Researcher: Which surface of the SpoIIAA-like target does this 84-residue minibinder cover?

The target sequence is: MTIKETPLASNAISIIETKFGNLYFYDNFLITEIFEGIIVGRKEFNKIFNLCLDIYDNDRPFGIVSHRVHPYSVNLFELIPISDKFNSVVANAVIAYTDISVKNFELEKRLLKFKGKFFNNLNSAISWTNKEVEKAK

The starting binder is: MEYSEEEQEVIREALISVAEVVALASPSNEKSYESIKKKIEKFLENGLDEIEREDVDRMRELLADGDEDELARLAAKVMARVEQ

Here is the predicted structure of the unmutated complex.
């Protein structure tokens, strides 16, 4: 079930559609839904991160909730050199429904060294993310 | 800086670990893996002299410890630094 199919879509402060996925912004976090077959590299991540800096006033803590409805890949070669940007995100929640997406998340977490947690549902991921953001305020 | 054949092999093994990590993260993404291999080959031809000795020493330590994650991290950062 995508965000568009839930009440969360109507409650977003901002919705930004990009060539690589849809971004749903809320007070403390954004939810990403990356399109199937996309490879998320430096360009894609920087676009998302820069949008977050604009919306969250550059210094306000925020979380990213990665809703992996569709399989996509990350380019770890490109992301590792900019991994300090992942540390500035106070919570990285991943919601995934396949074994491959879960295995990819664990590898990404180890190699990018971010504070992240896996979930199998949106409500748990959002609840955890809000708690982590409130702790960082 | 000129490196011995042993040191060049340490660097080569570290760079190969980056390609292996990419393959694990995206096993069906043949184009990304081939792109990384091409970058590694180009780097080996032209970039060895720009690698700092401290990085080579650290690569050697990580190889000896079997720390493949940190080896891949270091190699990716070194390649990005040199290619800038």
């Amino acid at each position: 079930m995508t965000i568009k199919e839930t009440p969360l879509a109507s409650n977003a402060i901002s919705i930004i559609e990009t060539k690589f996925g849809n971004l749903y912004f809320y007070d403390n976090f954004l939810i990403t839904e990356i399109f199937e077959g996309i490879i998320v590299g430096r360009k894609e991540f920087n676009k998302i991160f820069n949008l977050c800096l604009d919306i969250y006033d550059n210094d306000r803590p925020f979380g990213i909730v990665s809703h992996r409805v569709h399989p996509y890949s990350v380019n770890l070669f490109e992301l590792i050199p900019i991994s300090d940007k992942f540390n500035s995100v106070v919570a990285n929640a991943v919601i995934a429904y396949t074994d491959i997406s879960v295995k990819n998340f664990e590898l990404e977490k180890r190699l990018l060294k971010f504070k992240g947690k896996f979930f199998n549902n949106l409500n748990s991921a959002i609840s955890w993310t809000n708690k982590e953001v409130e702790k960082a305020k | 800086m000129e490196y011995s054949e042993e040191e060049q092999e340490v660097i080569r093994e570290a760079l190969i670990s980056v390609a292996e990590v990419v393959a694990l993260a995206s096993p069906s993404n043949e184009k990304s893996y081939e792109s990384i291999k091409k970058k590694i080959e180009k780097f080996l031809e032209n970039g060895l002299d720009e690698i700092e000795r401290e990085d080579v020493d650290r690569m050697r330590e990580l190889l000896a410890d079997g720390d493949e994650d940190e080896l891949a991290r270091l190699a990716a950062k070194v390649m990005a630094r040199v290619e800038q």

Modeller: It covers a hydrophobic patch formed by target L76, F77, I80, P81, L107 and L111, bordered by polar S73 and positively charged R110 and K113. Binder helix 4 supplies much of the contact, joined by helices 1 and 2 and the loop between them. All structures and effects here come from computation, not experiment.

Researcher: What does K39Y, written as K39->Y, do to the binder together with M79->V?

Modeller: K39->Y + M79->V is predicted to be neutral. Position 39 in helix 2 and position 79 in helix 4 lie against target F77 before and after, suggesting some freedom in what surrounds that ring. The starting design remains the current lead.

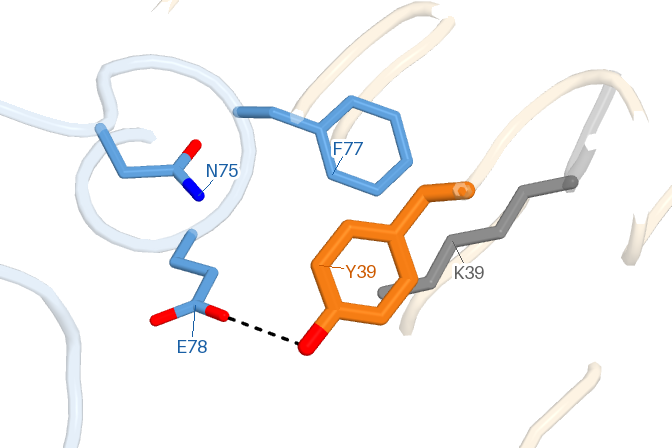
K39->Y beside target N75, F77 and E78, with the old side chain gray, the new one orange and target residues blue. The close-ups each come from a single predicted structure, whose polar contacts are dashed; the text follows the consensus of the predictions, so the two can differ.

Researcher: What about L24->F + N29->G + R73->W?

Modeller: Predicted affinity is far lower. In the current lead, R73 of helix 4 rests against target I80, L111 and K113 and hydrogen-bonds to the L111 backbone, while binder L24 and N29 only graze the target. Losing the arginine is a plausible cause, but the variant cannot be placed reliably.

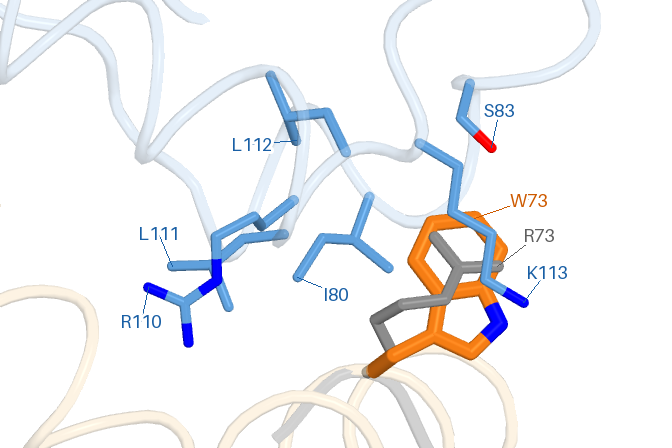
R73->W with target I80, L111 and K113.

Researcher: And K31->R + S32->I + A72->I?

Modeller: This variant scores above the start and becomes the current lead. In helix 2, I32 settles against target I39, where serine only brushed target N75, and R31 just reaches target G37 and I39. In helix 4, I72 meets target L111, which alanine did not. Added hydrophobic contact probably helps, although binder K39 leaves target F77 and no edit is isolated.

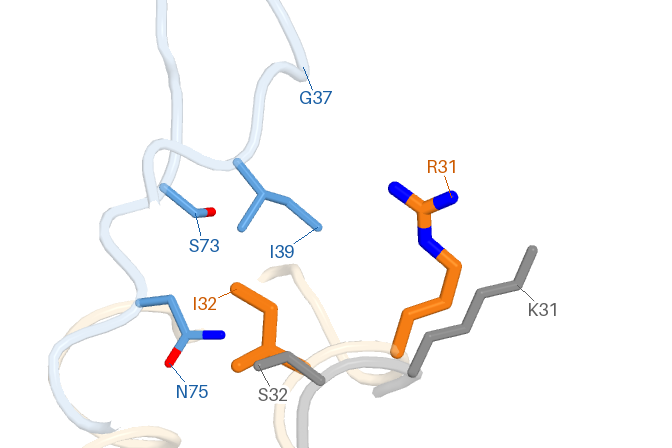
S32->I and K31->R near target G37, I39 and N75.

Researcher: On that background, how does N29->L + I36->W + E70->L fare?

Modeller: Predicted affinity is about the same, so the edits are not kept. W36 in helix 2 still meets target F77, and L29 remains marginal. Binder E70's salt bridge to target K113 goes, as does binder M79's contact with target F77. New hydrogen bonds from binder S26 and S28 to target N104 may compensate.

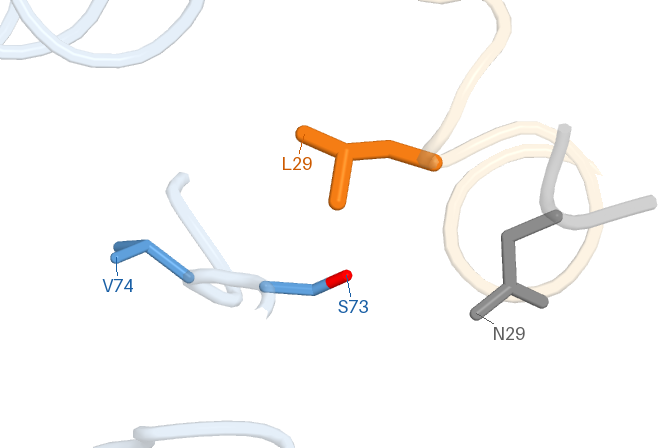
N29->L near target S73 and V74, with the old binder laid onto the new pose.

Researcher: What happens with V21->M + I36->V + K77->Y?

Modeller: It scores level with the current lead, which stays. Position 21 in helix 1 loses target L107, while V36 keeps target F77. Y77 in helix 4 retains target I80, bonds to its backbone and adds target P81. Gains and losses may cancel.

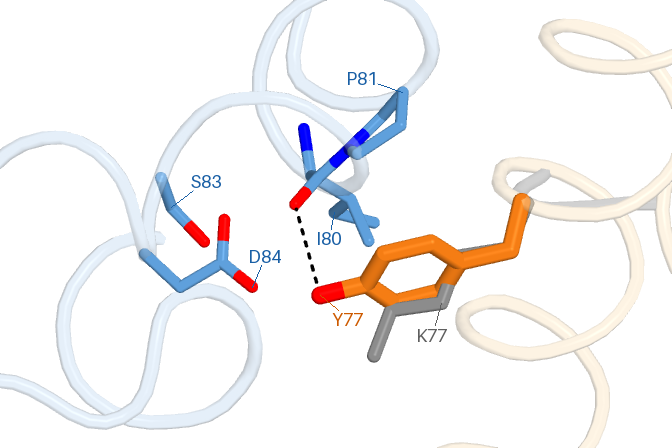
K77->Y beside target I80 and P81.

Researcher: What about N29->D + M79->L?

Modeller: The predicted effect is positive, and both edits carry forward. D29 in helix 2 hydrogen-bonds to target S73, which asparagine only skimmed. L79 keeps methionine's contact with target F77, and binder A75 now joins it. Either the polar contact or a better fit around the ring could be responsible.

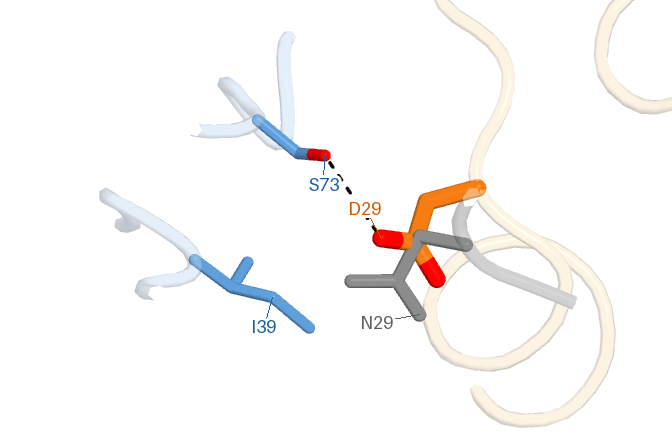
N29->D with target I39 and S73.

Researcher: How does E70->R + A80->R compare?

Modeller: It scores far below the current lead. Both edits are in helix 4: R70 forfeits the salt bridge to target K113, and R80, though still on target P81, comes close to target R42. Binder R73 also stops packing against target L111. Extra positive charge probably suits these basic edges poorly.

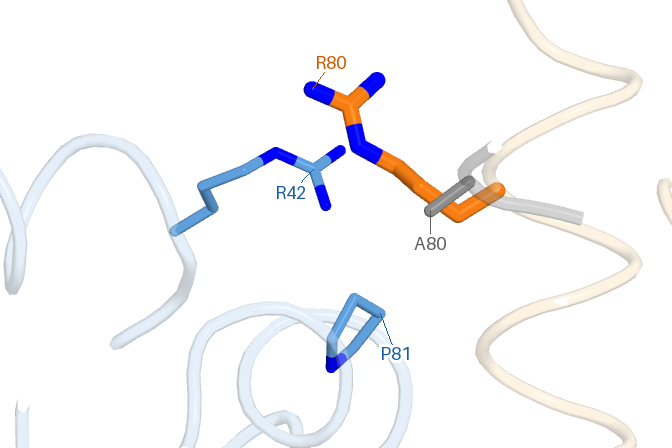
A80->R beside target R42 and P81.

Researcher: And P27->G + D29->T + R73->Q?

Modeller: That is predicted to be strongly deleterious, with no dependable binding arrangement. It replaces the loop proline lying on target N104, the aspartate bonded to target S73 and the arginine bonded to target L111. A floppier loop or glutamine's shorter reach could each contribute.

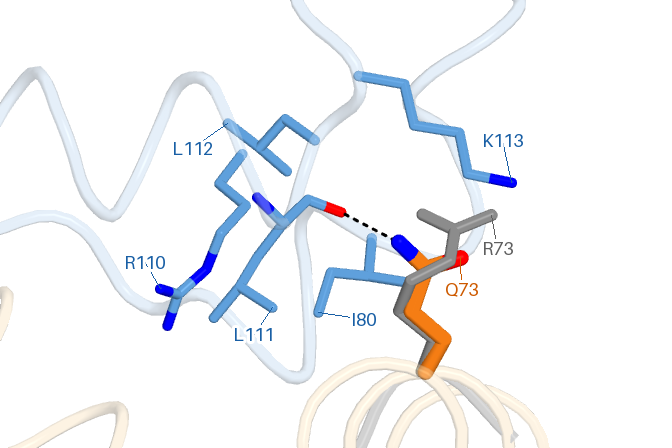
R73->Q with target I80, L111 and K113.

Researcher: What comes of P27->V + R31->W + A76->E?

Modeller: Predicted affinity is much lower, and the binder's placement is uncertain. In the current lead, A76 of helix 4 nestles among target F77, I80 and P81, where a larger, charged glutamate probably fits badly. Replacing binder P27, or R31 with its bond to the target G37 backbone, may also matter.

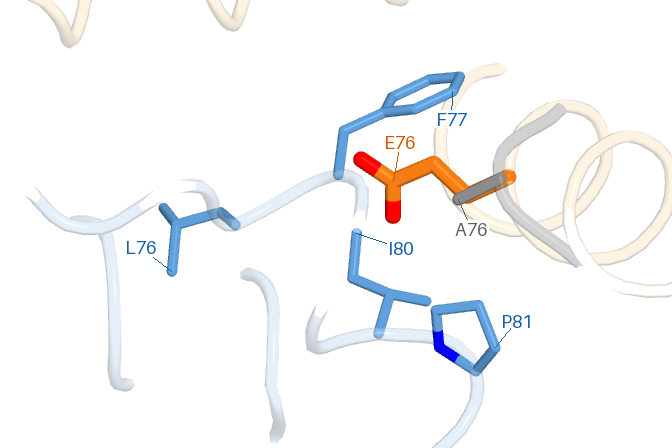
A76->E among target F77, I80 and P81, with the variant laid onto the earlier design's pose.

Researcher: What about D69->E + R73->V + A75->Y?

Modeller: The predicted effect of these helix 4 edits is strongly negative. E69 preserves the salt bridge to target R110 but not aspartate's packing, and V73 makes none of arginine's contacts. Y75 stays on target F77, while binder L79 loses it. Uncovering target L111 is a likely cost.

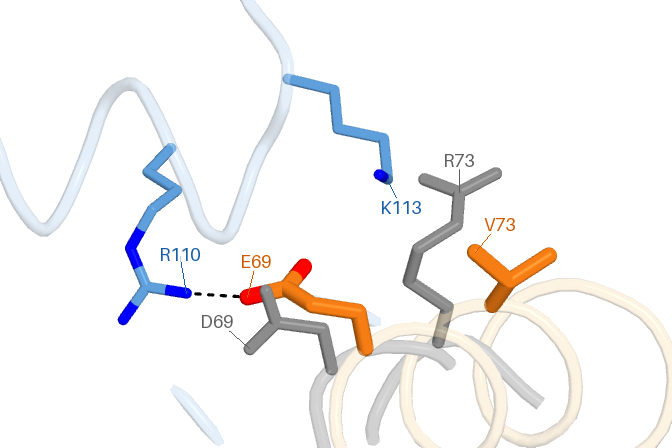
R73->V and D69->E near target R110 and K113, with the old binder laid onto the new pose.

Researcher: How about A25->T + K39->R + A75->D?

Modeller: It scores below the current lead. Loop position 25 remains in only glancing contact. R39 trades lysine's salt bridge to target E78 for contact with target F77, and D75 hardly reaches that ring, where alanine lay against it. A carboxylate beside an aromatic face may be unfavorable.

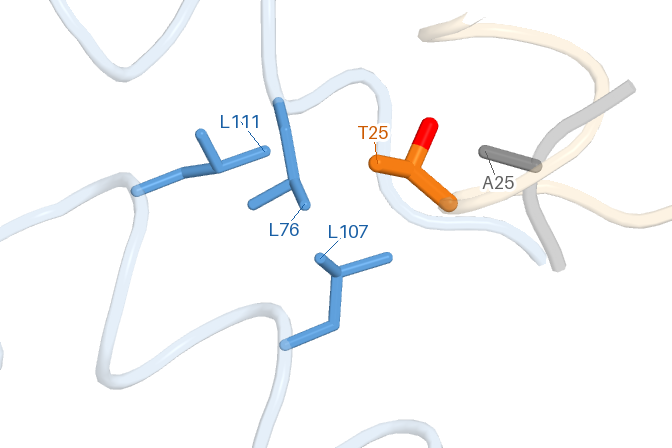
A25->T near target L76, L107 and L111, with the old binder laid onto the new pose.

Researcher: And L79->E + A80->L?

Modeller: Predicted affinity is far lower. The positions still meet target F77 and P81 respectively, but binder A75 loses target F77 and binder K77 moves from target I80 to P81. Since methionine, valine and leucine all appear acceptable at 79, the charge is suspect, though extra bulk at 80 could also hurt.

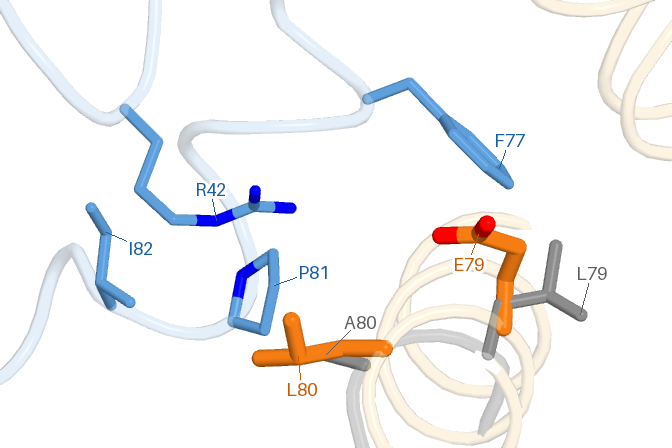
A80->L and L79->E beside target F77 and P81.

Researcher: What does D29->H + R73->D + A75->L do?

Modeller: It is predicted to be highly deleterious, and no trustworthy complex emerges. The old residues engaged target S73, L111 and F77 respectively. Aspartate at 73 would remove the like-charge pairing with target K113, but is probably too short to replace arginine's packing and backbone bond.

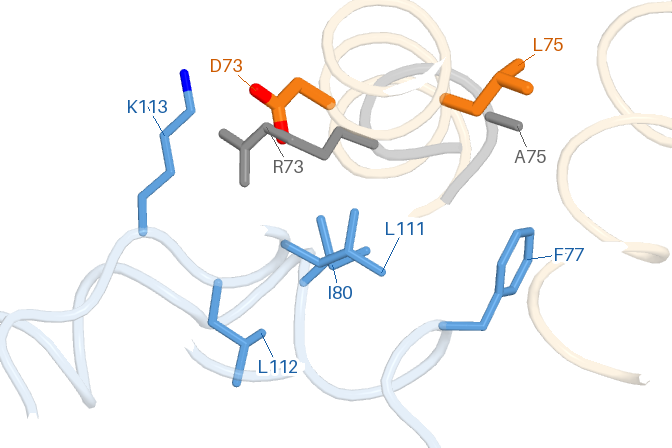
R73->D and A75->L near target F77, I80, L111 and K113, with the variant laid onto the earlier design's pose.

Researcher: What about D29->T + I32->G + D69->Q?

Modeller: This scores far below the current lead, with no reliable pose to inspect. Glycine has no side chain to cover target I39 and N75 and may destabilize helix 2. Uncharged glutamine cannot reproduce binder D69's salt bridge to target R110. Either could outweigh the change beside target S73.

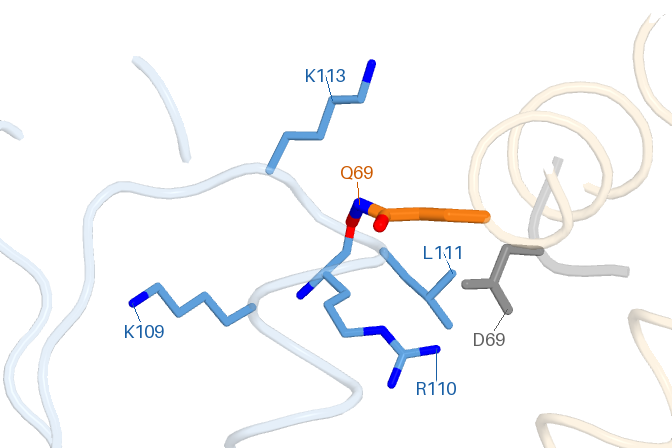
D69->Q with target R110, L111 and K113.

Researcher: How does P27->E + D29->P + R31->M fare?

Modeller: The predicted effect is large and negative. Position 27 moves from target N104 to P71, Y72 and S73, while P29 loses target S73. M31 keeps target I39 but not the bond to target G37. Proline may distort the start of helix 2, and helix 4 also sheds contacts with target F77 and P81.

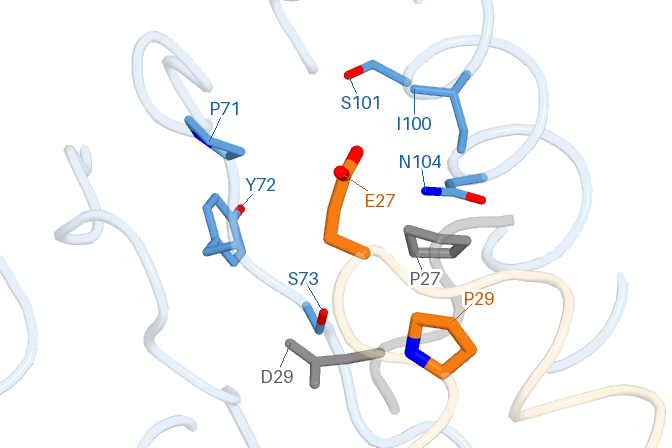
P27->E and D29->P near target P71, Y72, S73 and N104, with the old binder laid onto the new pose.

Researcher: And A19->L + V22->A + D29->A?

Modeller: Predicted affinity is higher, making this the current lead. Positions 19 and 22 in helix 1 have no stable target contact before or after, and A29 gives up the bond to target S73, so their own contacts do not explain it. The binder shifts: its V21 gains target L76 and F77, and its L24 gains target L76, while its R31 and I32 leave target I39. Better hydrophobic coverage may outweigh the losses.

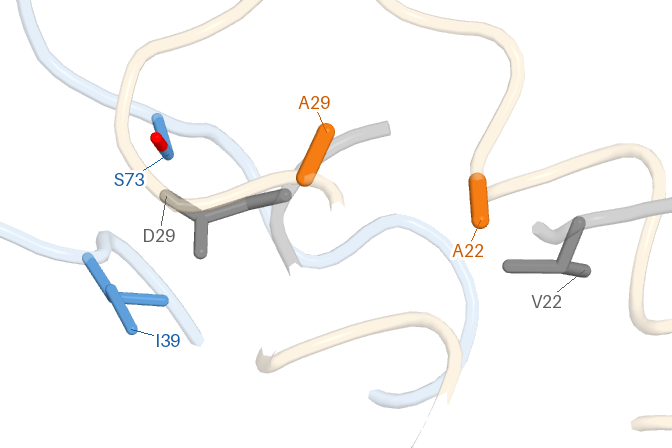
D29->A and V22->A with target I39 and S73.

Researcher: From there, what about S26->Y + S35->K + K77->E?

Modeller: The variant is predicted to be strongly deleterious. Loop residue S26 lay against target S73 and hydrogen-bonded to it; Y26 bonds through its backbone and leans on target I100. E77 loosens contact with target I80, and K35 in helix 2 makes no lasting contact. Binder V21 loses target F77 and binder L24 loses target L76 and N104, which may account for the drop.

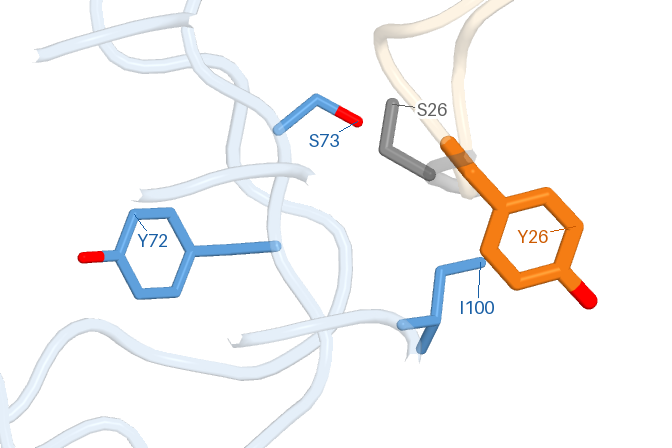
S26->Y beside target Y72, S73 and I100.

Researcher: What happens with S17->L + S26->Y + S28->V?

Modeller: Predicted affinity is much lower. The binder shifts, with Y26 bonding to the backbone of target V74 and L76 instead of S73. V28 loses serine's contacts with target I39 and S73, and position 17 in helix 1 stays off the interface. Binder V21 and L24 both leave target L76, suggesting the altered loop spoils nearby packing.

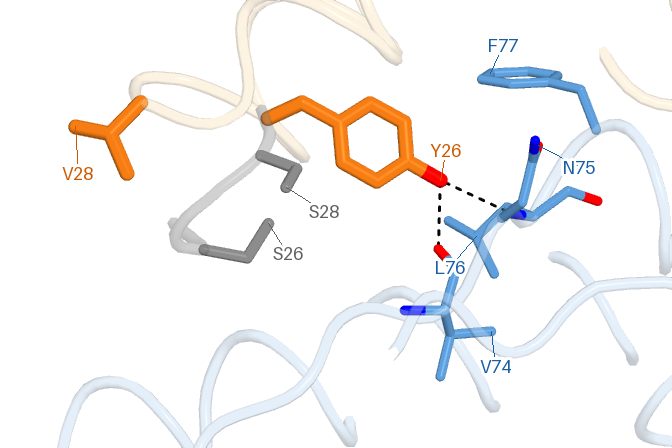
S26->Y and S28->V near target V74, L76 and F77, with the old binder laid onto the new pose.

Researcher: And S26->Y + A29->D + S35->K?

Modeller: It scores far below the current lead. Y26 again bonds to the target backbone, D29 regains target S73, and K35 forms a salt bridge with target E78. Yet binder L24 loses target L76 and N104, as in every variant carrying Y26. Tyrosine is the common suspect, though it never appears alone.

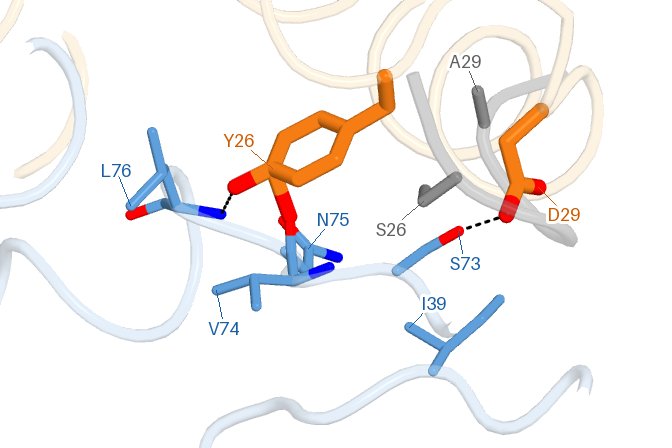
S26->Y and A29->D near target S73, V74 and L76, with the old binder laid onto the new pose.

Researcher: Which design is best overall?

Modeller: The one carrying A19->L + V22->A + N29->A + K31->R + S32->I + A72->I + M79->L relative to the start. Its predicted affinity is far higher, and its interface is modelled with confidence.

Its sequence is: MEYSEEEQEVIREALISVLEVAALASPSAERIYESIKKKIEKFLENGLDEIEREDVDRMRELLADGDEDELIRLAAKVLARVEQ

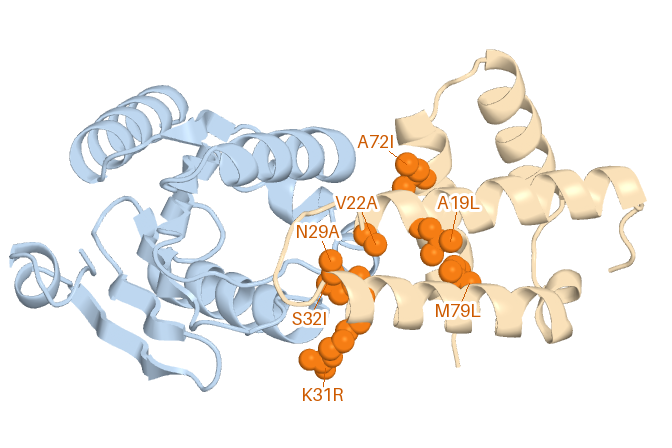
The whole final complex, with the target pale blue, the binder pale orange and side chains that differ from the start as orange spheres.

Researcher: What does this target want from a binder?

Modeller: The predictions favor nonpolar coverage of the central patch: binder V18, V21, I36 and L79 around target F77, binder V21 and L24 on target L76, and binder I72 on target L111. Small alanines suit binder positions 76 and 80, facing target I80 and P81. At the basic edge, they favor acidic binder residues at 69 and 70 for target R110 and K113, and a long arginine at 73 reaching the target L111 backbone. In the loop, small serines at 26 and 28 suit target S73.

With the caveat that edits come in groups, the predictions argue against replacing binder R73, enlarging position 26, putting acids at 75, 76 or 79, or adding positive charge at 70 and 80. They also disfavor gaining polar bonds at the expense of hydrophobic packing around target L76.